# Substitutions in a minibinder against ribonuclease VapC

The target is ribonuclease VapC from Nitrospirota.

Target sequence: MKIVLDASIAVKWFADEIHADAARRLLTDRYDLLAPELIYAEVANAFLKRWRRKEMSRESVDDAVTQFRRAPLKTAAAVGLLAAAWQIAARHDLSIYDALYVALASSQSCALVTADRKLFNALKDHARVVRLLWVEDVP

Starting binder sequence: MSRGERRRRRRRRRKRNKILLPIQKKLSAILDILEALIAATGGSDPAILELYHRVQILHAQVVTTMIEP

Co-folded model of the target and the binder:
Amino acid sequence: MKIVLDASIAVKWFADEIHADAARRLLTDRYDLLAPELIYAEVANAFLKRWRRKEMSRESVDDAVTQFRRAPLKTAAAVGLLAAAWQIAARHDLSIYDALYVALASSQSCALVTADRKLFNALKDHARVVRLLWVEDVP
Amino acid sequence: MSRGERRRRRRRRRKRNKILLPIQKKLSAILDILEALIAATGGSDPAILELYHRVQILHAQVVTTMIEP
Repeated sequence: MKIVLDASIAVKWFADEIHADAARRLLTDRYDLLAPELIYAEVANAFLKRWRRKEMSRESVDDAVTQFRRAPLKTAAAVGLLAAAWQIAARHDLSIYDALYVALASSQSCALVTADRKLFNALKDHARVVRLLWVEDVP
Repeated sequence: MSRGERRRRRRRRRKRNKILLPIQKKLSAILDILEALIAATGGSDPAILELYHRVQILHAQVVTTMIEP
């Protein structure tokens, strides 16, 4: 089953926090994990912030970034998504960053899976634009 | 969850990770070899790409298991 996931899920693979078990269940051959290439920068920035805020050690964030580079993700370049993402962002008042995820999910005819409550709430009433799944609800 | 339950979970995690670390290292080395083979073939062999993907999944499962409490 193809799914698009975002940085909120990928970060949970390397942190002991709420929904981490649900995020880890996606690391099987049952799912084809897709994301915009932007996800690498977003995940790296999330760990950079955790280290700078003293929430994770340098060793832990170095390891998380190293291991994330090897995750079983298939990524799409932003240039190939840009035209669709631009229209989605403009029409639905989304950031271009969120719209890249929506554009990928739409182009692949698959769900966007998130553990970000703000993104989920922003998109839950836009079923015409994207099929949205909360991380705990992936079949 | 009590303080005693958290302490027992951390100890079990440390013991498990001593076993898992060599496994993670070997899977990482296999990924290095497969990446070199993919580069040498220009990514043209679908069987090698599928094998790489399967090893990526196993490696990710080991890594994330080492992180869980």

All structures, and the effect of every substitution, are inferred from a model's predictions rather than measured.

## Trial 1: Q56M

With Q56M, in the binder's second helix, computed binding goes down. Gln56 hydrogen-bonds to the backbone of target Arg70 and Ala71 while resting against target Pro72. Methionine lies against Arg70 and Pro72 but cannot replace those bonds. Other contacts also disappear, including the salt bridge from binder Glu68 to target Arg24, so the cost may be spread beyond this position. The starting design remains the current lead.

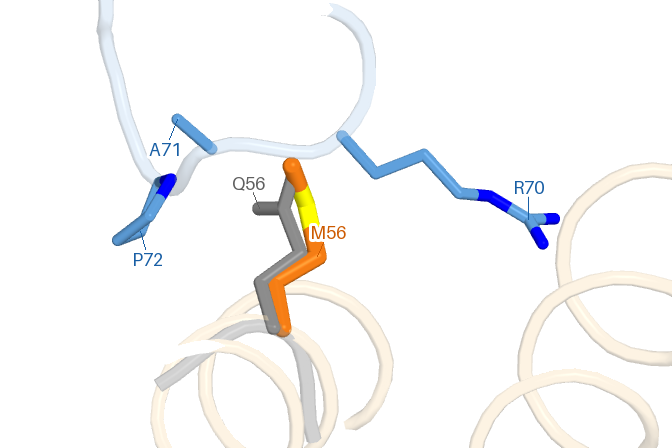
Q56M, with the old side chain in gray, the new one in orange, and target Arg70, Ala71 and Pro72 in blue. The close-ups each come from a single predicted structure, whose polar contacts are dashed; some don't hold up in repeat predictions, and the text doesn't count them.

## Trial 2: I57T

The predicted effect of I57T, one residue along, is strongly negative. Ile57 sits against target Thr28, Asp29 and Pro72. With threonine, the model cannot place the binder reliably, so there are no new contacts to read. Threonine keeps the branched shape but is smaller and polar, which suggests that this patch needs the nonpolar bulk of isoleucine. Ile57 stays.

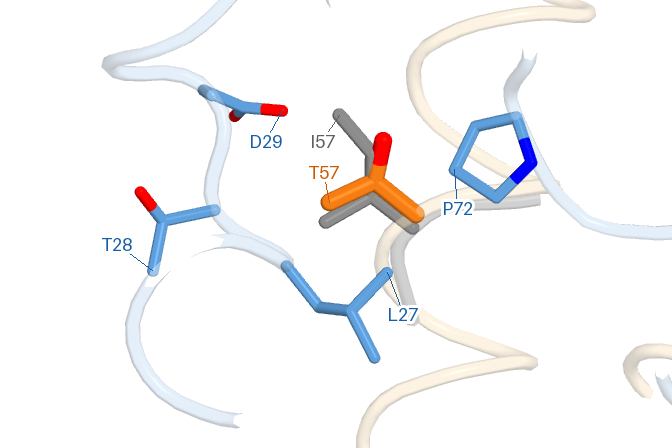
I57T beside target Leu27, Thr28, Asp29 and Pro72.

## Trial 3: I67Y

I67Y, at the end of the second helix, makes the design more likely to bind, by the model. Isoleucine touches target Phe14 and Ala15. Tyrosine keeps the Phe14 contact and adds a hydrogen bond to target Asp63, plus a backbone hydrogen bond with target Arg24. A ring tipped with a hydroxyl plausibly suits a site where an aromatic residue lies near a carboxylate.

Nearby, binder Ala60 now reaches target Pro72, and binder Thr64 gains a backbone hydrogen bond with target Arg24, although binder Glu68 loses its salt bridge to that arginine. The I67Y design becomes the current lead.

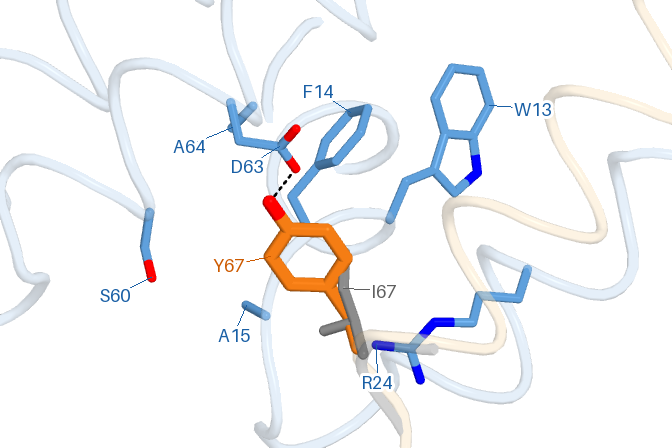
I67Y among target residues including Phe14, Ala15, Arg24 and Asp63.

## Trial 4: L31F

Computed binding goes down sharply with L31F, in the first helix. Leu31 leans on target Arg70, and so does the phenylalanine, so the contacts do not explain the drop. Binder Ser28, Asp32 and Glu35 all engage the same arginine, and a rigid ring may fit poorly in such close company. The substitution is dropped.

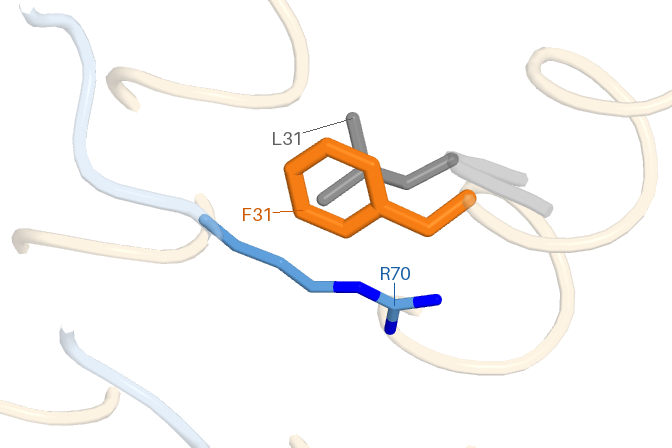
L31F next to target Arg70.

## Trial 5: Y67F

Y67F leaves the design far less likely to bind, by the model. Phenylalanine still lies against target Phe14 and also touches target Asp63 and Ala64, but the hydrogen bond to Asp63 and the backbone bond with target Arg24 are gone. Since the two side chains differ only by the hydroxyl, that group appears to account for much of tyrosine's advantage. The current lead keeps Tyr67.

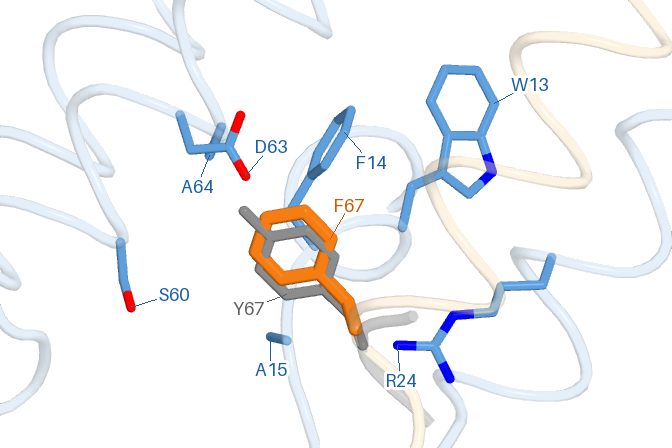
Y67F with target Phe14, Arg24, Asp63 and Ala64 among its neighbors.

## Trial 6: L31A

L31A has a large negative predicted effect. Alanine still touches target Arg70, and a salt bridge even appears between binder Arg54 and target Asp29, so the contacts again give no clear cause. A methyl group presumably covers less of the arginine's aliphatic stem than leucine does. With both a larger and a smaller residue faring badly, position 31 seems sensitive to size and shape, and leucine is retained.

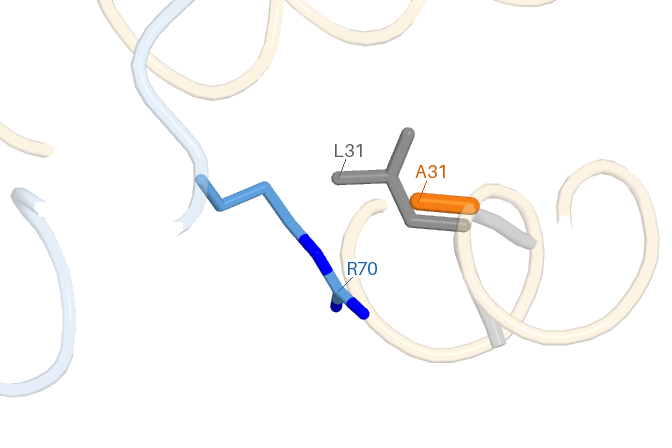
L31A alongside target Arg70.

## Trial 7: Y67S

With Y67S, computed binding goes down steeply. Serine only grazes target Arg24, giving up tyrosine's contact with target Phe14 and its hydrogen bond to target Asp63. Read together with Y67F, this suggests that neither a hydroxyl nor a ring is enough alone: the ring probably both covers Phe14 and holds the hydroxyl within reach of the carboxylate. Tyr67 stays in place.

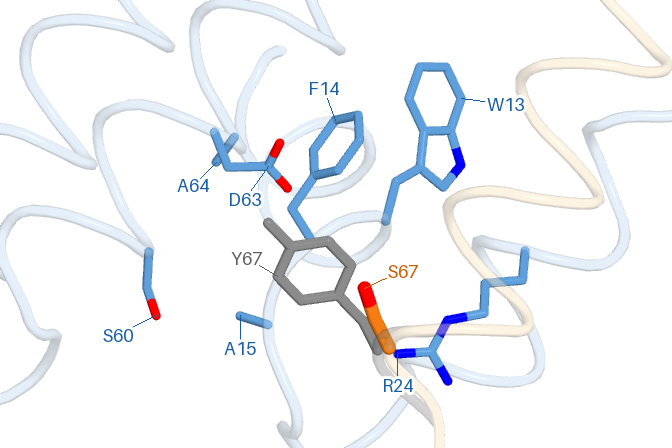
Y67S near target Trp13, Phe14, Arg24 and Asp63.

## Trial 8: A60M

For A60M, in the second helix, the predicted effect is positive. Alanine touches target Leu27 and Pro72, and methionine keeps both while extending to target Phe14 and Ala71. The likely reason for the gain is that a long, flexible, nonpolar side chain fills hydrophobic space that alanine leaves open. Binder His53 also settles against target Pro72, while binder Tyr67 loses its backbone bond with target Arg24. A60M joins I67Y in the current lead.

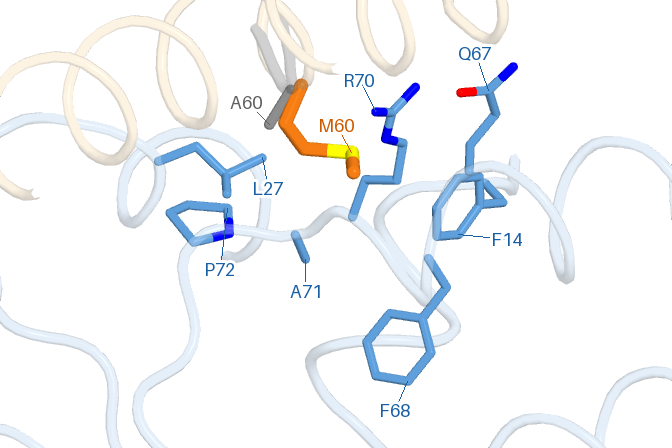
A60M amid target residues including Phe14, Leu27, Ala71 and Pro72.

## Trial 9: P69A

P69A, at the binder's C-terminus, leaves computed binding essentially unchanged. Proline rests against Asp16 in a target loop, whereas alanine hardly reaches it. Loosening this contact has little consequence, so it is probably peripheral. The current lead keeps its proline.

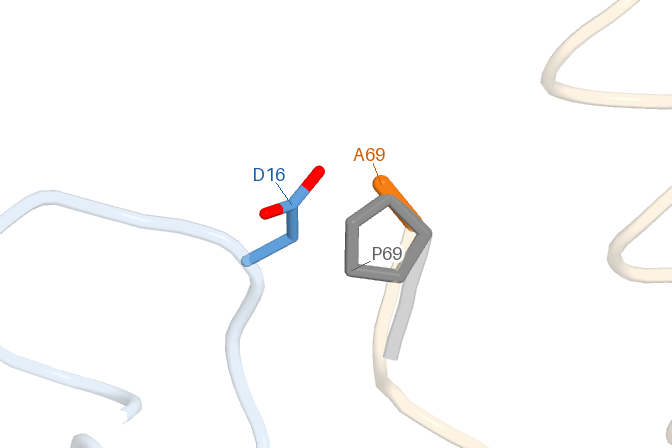
P69A beside target Asp16.

## Trial 10: Q24N

The predicted effect of Q24N, in the first helix, is neutral. Both glutamine and the shorter asparagine merely brush target Gln67, so there seems to be little interaction here to lose. The contact between binder His53 and target Pro72 disappears without evident cost. The substitution is not carried forward.

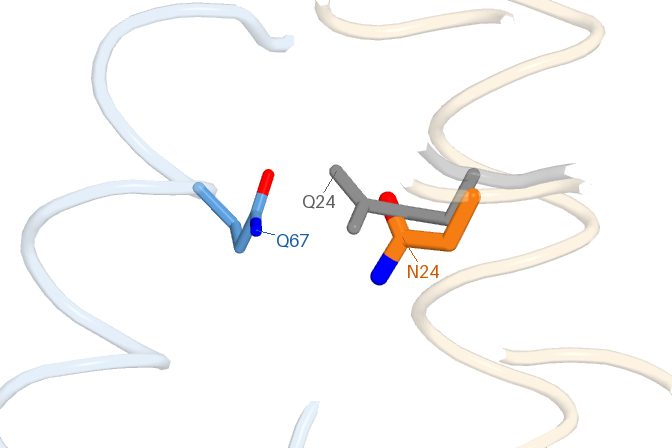
Q24N near target Gln67.

## Trial 11: Q56D and M60H

Together, Q56D and M60H make the design much less likely to bind, by the model. In the current lead, Gln56 bonds to the backbone of target Arg70 and Ala71, and Met60 lies among target Phe14, Leu27, Ala71 and Pro72. The variant has no trustworthy modelled arrangement on the target. Aspartate may bring a negative charge too near backbone carbonyls, and histidine puts a polar ring into a nonpolar site. Either or both could be responsible, and neither is kept.

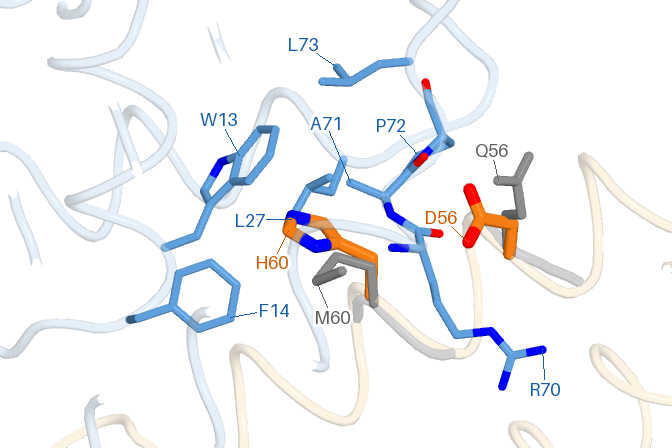
Q56D and M60H, with the variant laid onto the earlier design's pose, near target Phe14, Leu27, Arg70, Ala71 and Pro72.

## Trial 12: I57D

Computed binding goes down a long way with I57D. Where isoleucine covers target Thr28, Asp29 and Pro72, aspartate makes only glancing contact with Pro72. Binder Gln61 also lets go of target Leu27, and binder His53 of target Pro72, although binder Tyr67 regains its backbone bond with target Arg24. Repulsion from target Asp29 may contribute, but neutral threonine also fares badly, so lost hydrophobic bulk is the simpler shared explanation. The current lead is unchanged.

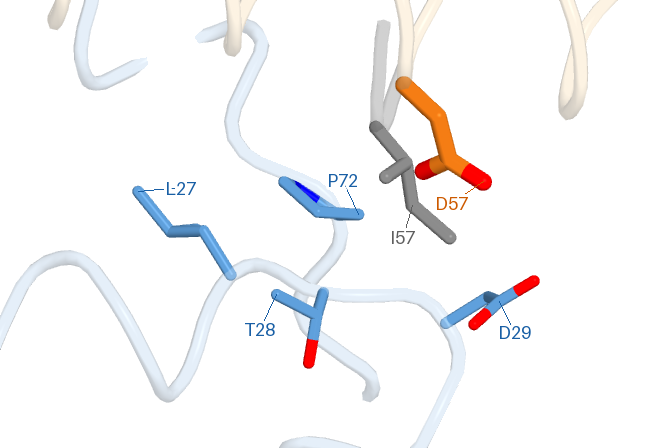
I57D with target Leu27, Thr28, Asp29 and Pro72.

## Trial 13: Q56H and V63L

The pairing of Q56H with V63L, both in the second helix, has a strongly negative predicted effect. The model finds no convincing way to seat this variant. Histidine may fail to reproduce the bonds from Gln56 to the target backbone, and leucine may be too long for the spot where Val63 meets target Phe14 and Gln67. The two effects cannot be separated, and both substitutions are discarded.

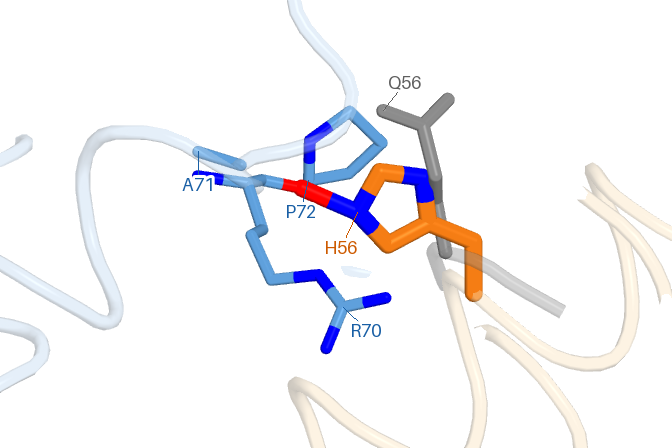
Q56H beside target Arg70, Ala71 and Pro72.

## Trial 14: S28D

With S28D, in the first helix, the design is about as likely to bind as before, by the model. Aspartate turns serine's side-chain hydrogen bond to target Arg70 into a salt bridge and preserves the backbone bond, while binder His53 slips off target Pro72. That arginine already pairs with binder Asp32 and Glu35, so another carboxylate may have little to add. Ser28 remains.

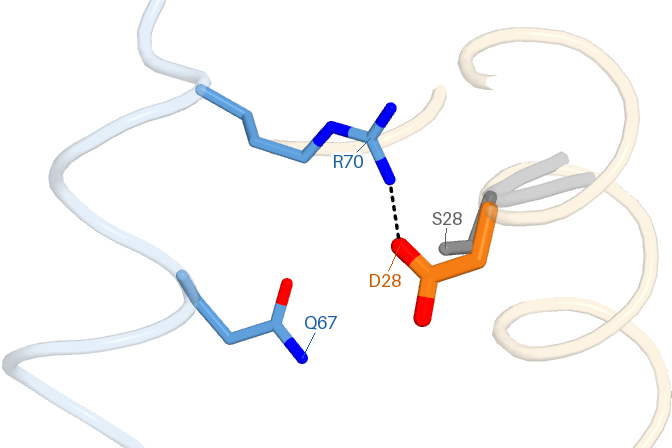
S28D with target Gln67 and Arg70.

## Trial 15: M60I

M60I makes no appreciable difference to computed binding. Isoleucine reaches the same target residues as methionine: Phe14, Leu27, Ala71 and Pro72. Binder Thr64 gains a contact with target Phe14, and binder His53 loses its contact with target Pro72. The site appears to reward nonpolar bulk without insisting on one shape. The current lead keeps methionine.

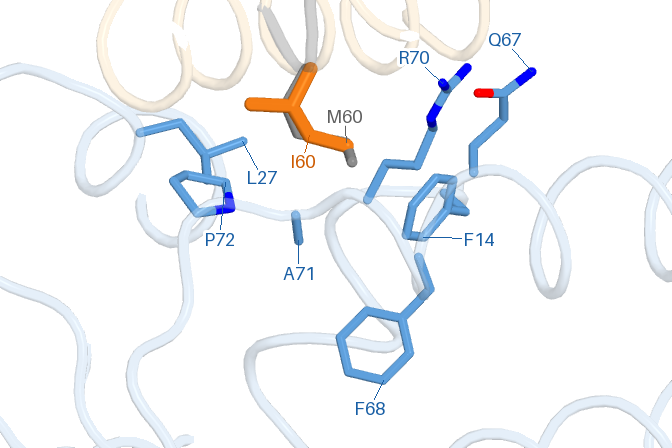
M60I among target residues including Phe14, Leu27, Ala71 and Pro72.

## Trial 16: Q56K and T64V

When Q56K and T64V are made together in the second helix, computed binding goes up. Lysine gives up glutamine's hydrogen bonds to the target backbone and lies along target Arg70 and Pro72. Valine keeps threonine's contacts with target Trp13, Arg24 and Leu27, including the backbone bond with Arg24. Binder Val63 loses touch with target Phe14.

Valine has nearly threonine's shape, with a methyl in place of the hydroxyl, which could suit the nonpolar surfaces of target Trp13 and Leu27. Lysine's contacts resemble those of the unfavorable methionine in trial 1, but its charge and the surrounding sequence differ. Neither substitution is tested alone, so the gain belongs to the pair, and both enter the current lead.

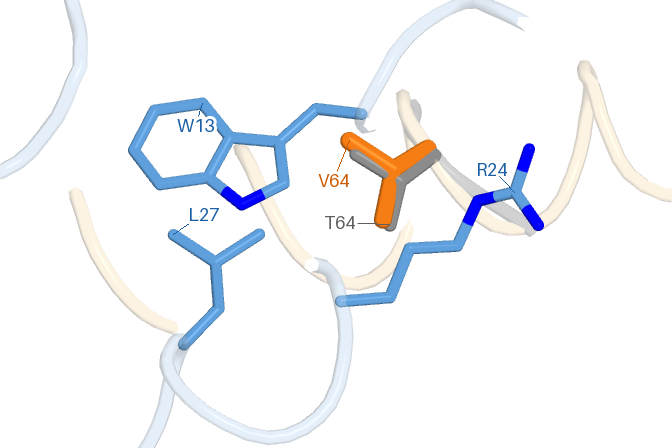
T64V beside target Trp13, Arg24 and Leu27.

## Trial 17: E35L and Q61F

The predicted effect of E35L in the first helix, combined with Q61F in the second, is negative. Leucine forfeits the salt bridge from Glu35 to target Arg70 and finds no lasting contact in return. Phenylalanine loses the hydrogen bond from Gln61 to the backbone of target Leu27 and scarcely meets that residue. Binder Lys56 also comes away from target Arg70, while binder Arg54 gains a salt bridge to target Asp29. Each substitution trades a polar interaction for a hydrophobic group with little to rest on, so either could explain the decline. Neither is adopted.

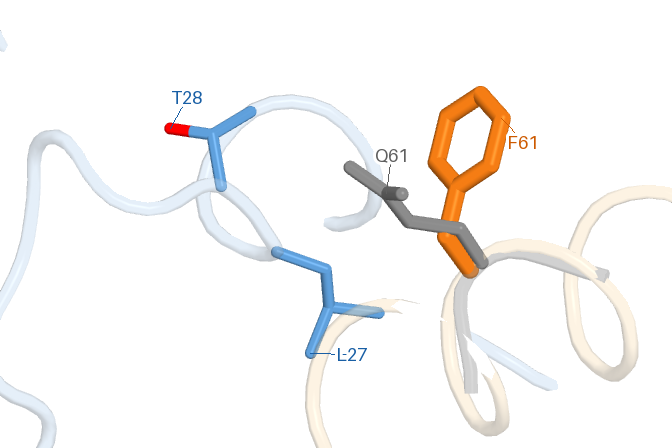
Q61F next to target Leu27 and Thr28.

## The final design

The best design is the one from trial 16, carrying Q56K, A60M, T64V and I67Y. By the model, it is far more likely to bind than the starting design, and its interface is predicted with confidence.

Final binder sequence: MSRGERRRRRRRRRKRNKILLPIQKKLSAILDILEALIAATGGSDPAILELYHRVKILHMQVVVTMYEP

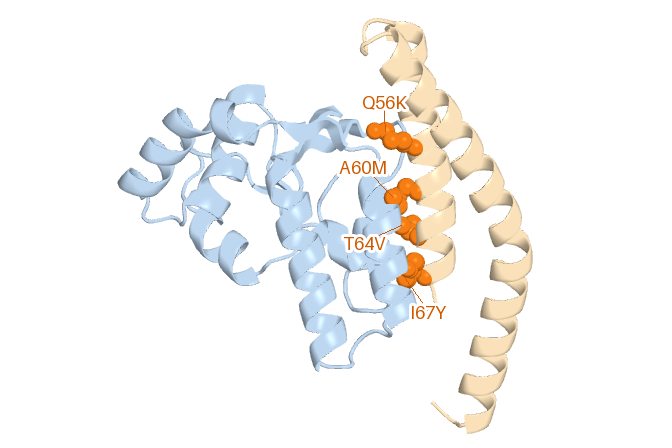
The whole final complex, with the target in pale blue, the binder in pale orange, and the side chains that differ from the start as orange spheres.

## What this target wants from a binder

The predictions favor a second helix that lays nonpolar side chains across target Trp13, Phe14, Leu27 and Pro72. That means isoleucine at binder position 57 and a substantial hydrophobic residue at 60, where methionine and isoleucine do about equally well. Valine at 64 and lysine at 56 are favored as a pair. At position 67 the preference is for tyrosine, which can both cover target Phe14 and hydrogen-bond to target Asp63.

On the first helix, the favored arrangement surrounds target Arg70 with binder Leu31 and the polar Ser28, Asp32 and Glu35. An extra negative charge at binder position 28 brings no predicted gain, and the substitutions tried at peripheral positions 24 and 69 matter little.

The predictions argue against small polar or acidic residues at binder position 57, phenylalanine or alanine at 31, and removing either the ring or the hydroxyl at 67. They also disfavor Q56M, the pairs Q56D with M60H and Q56H with V63L, and the joint replacement of binder Glu35 and Gln61 by hydrophobic residues. Added nonpolar bulk seems to help computed binding where the target offers both room and a nonpolar surface to receive it.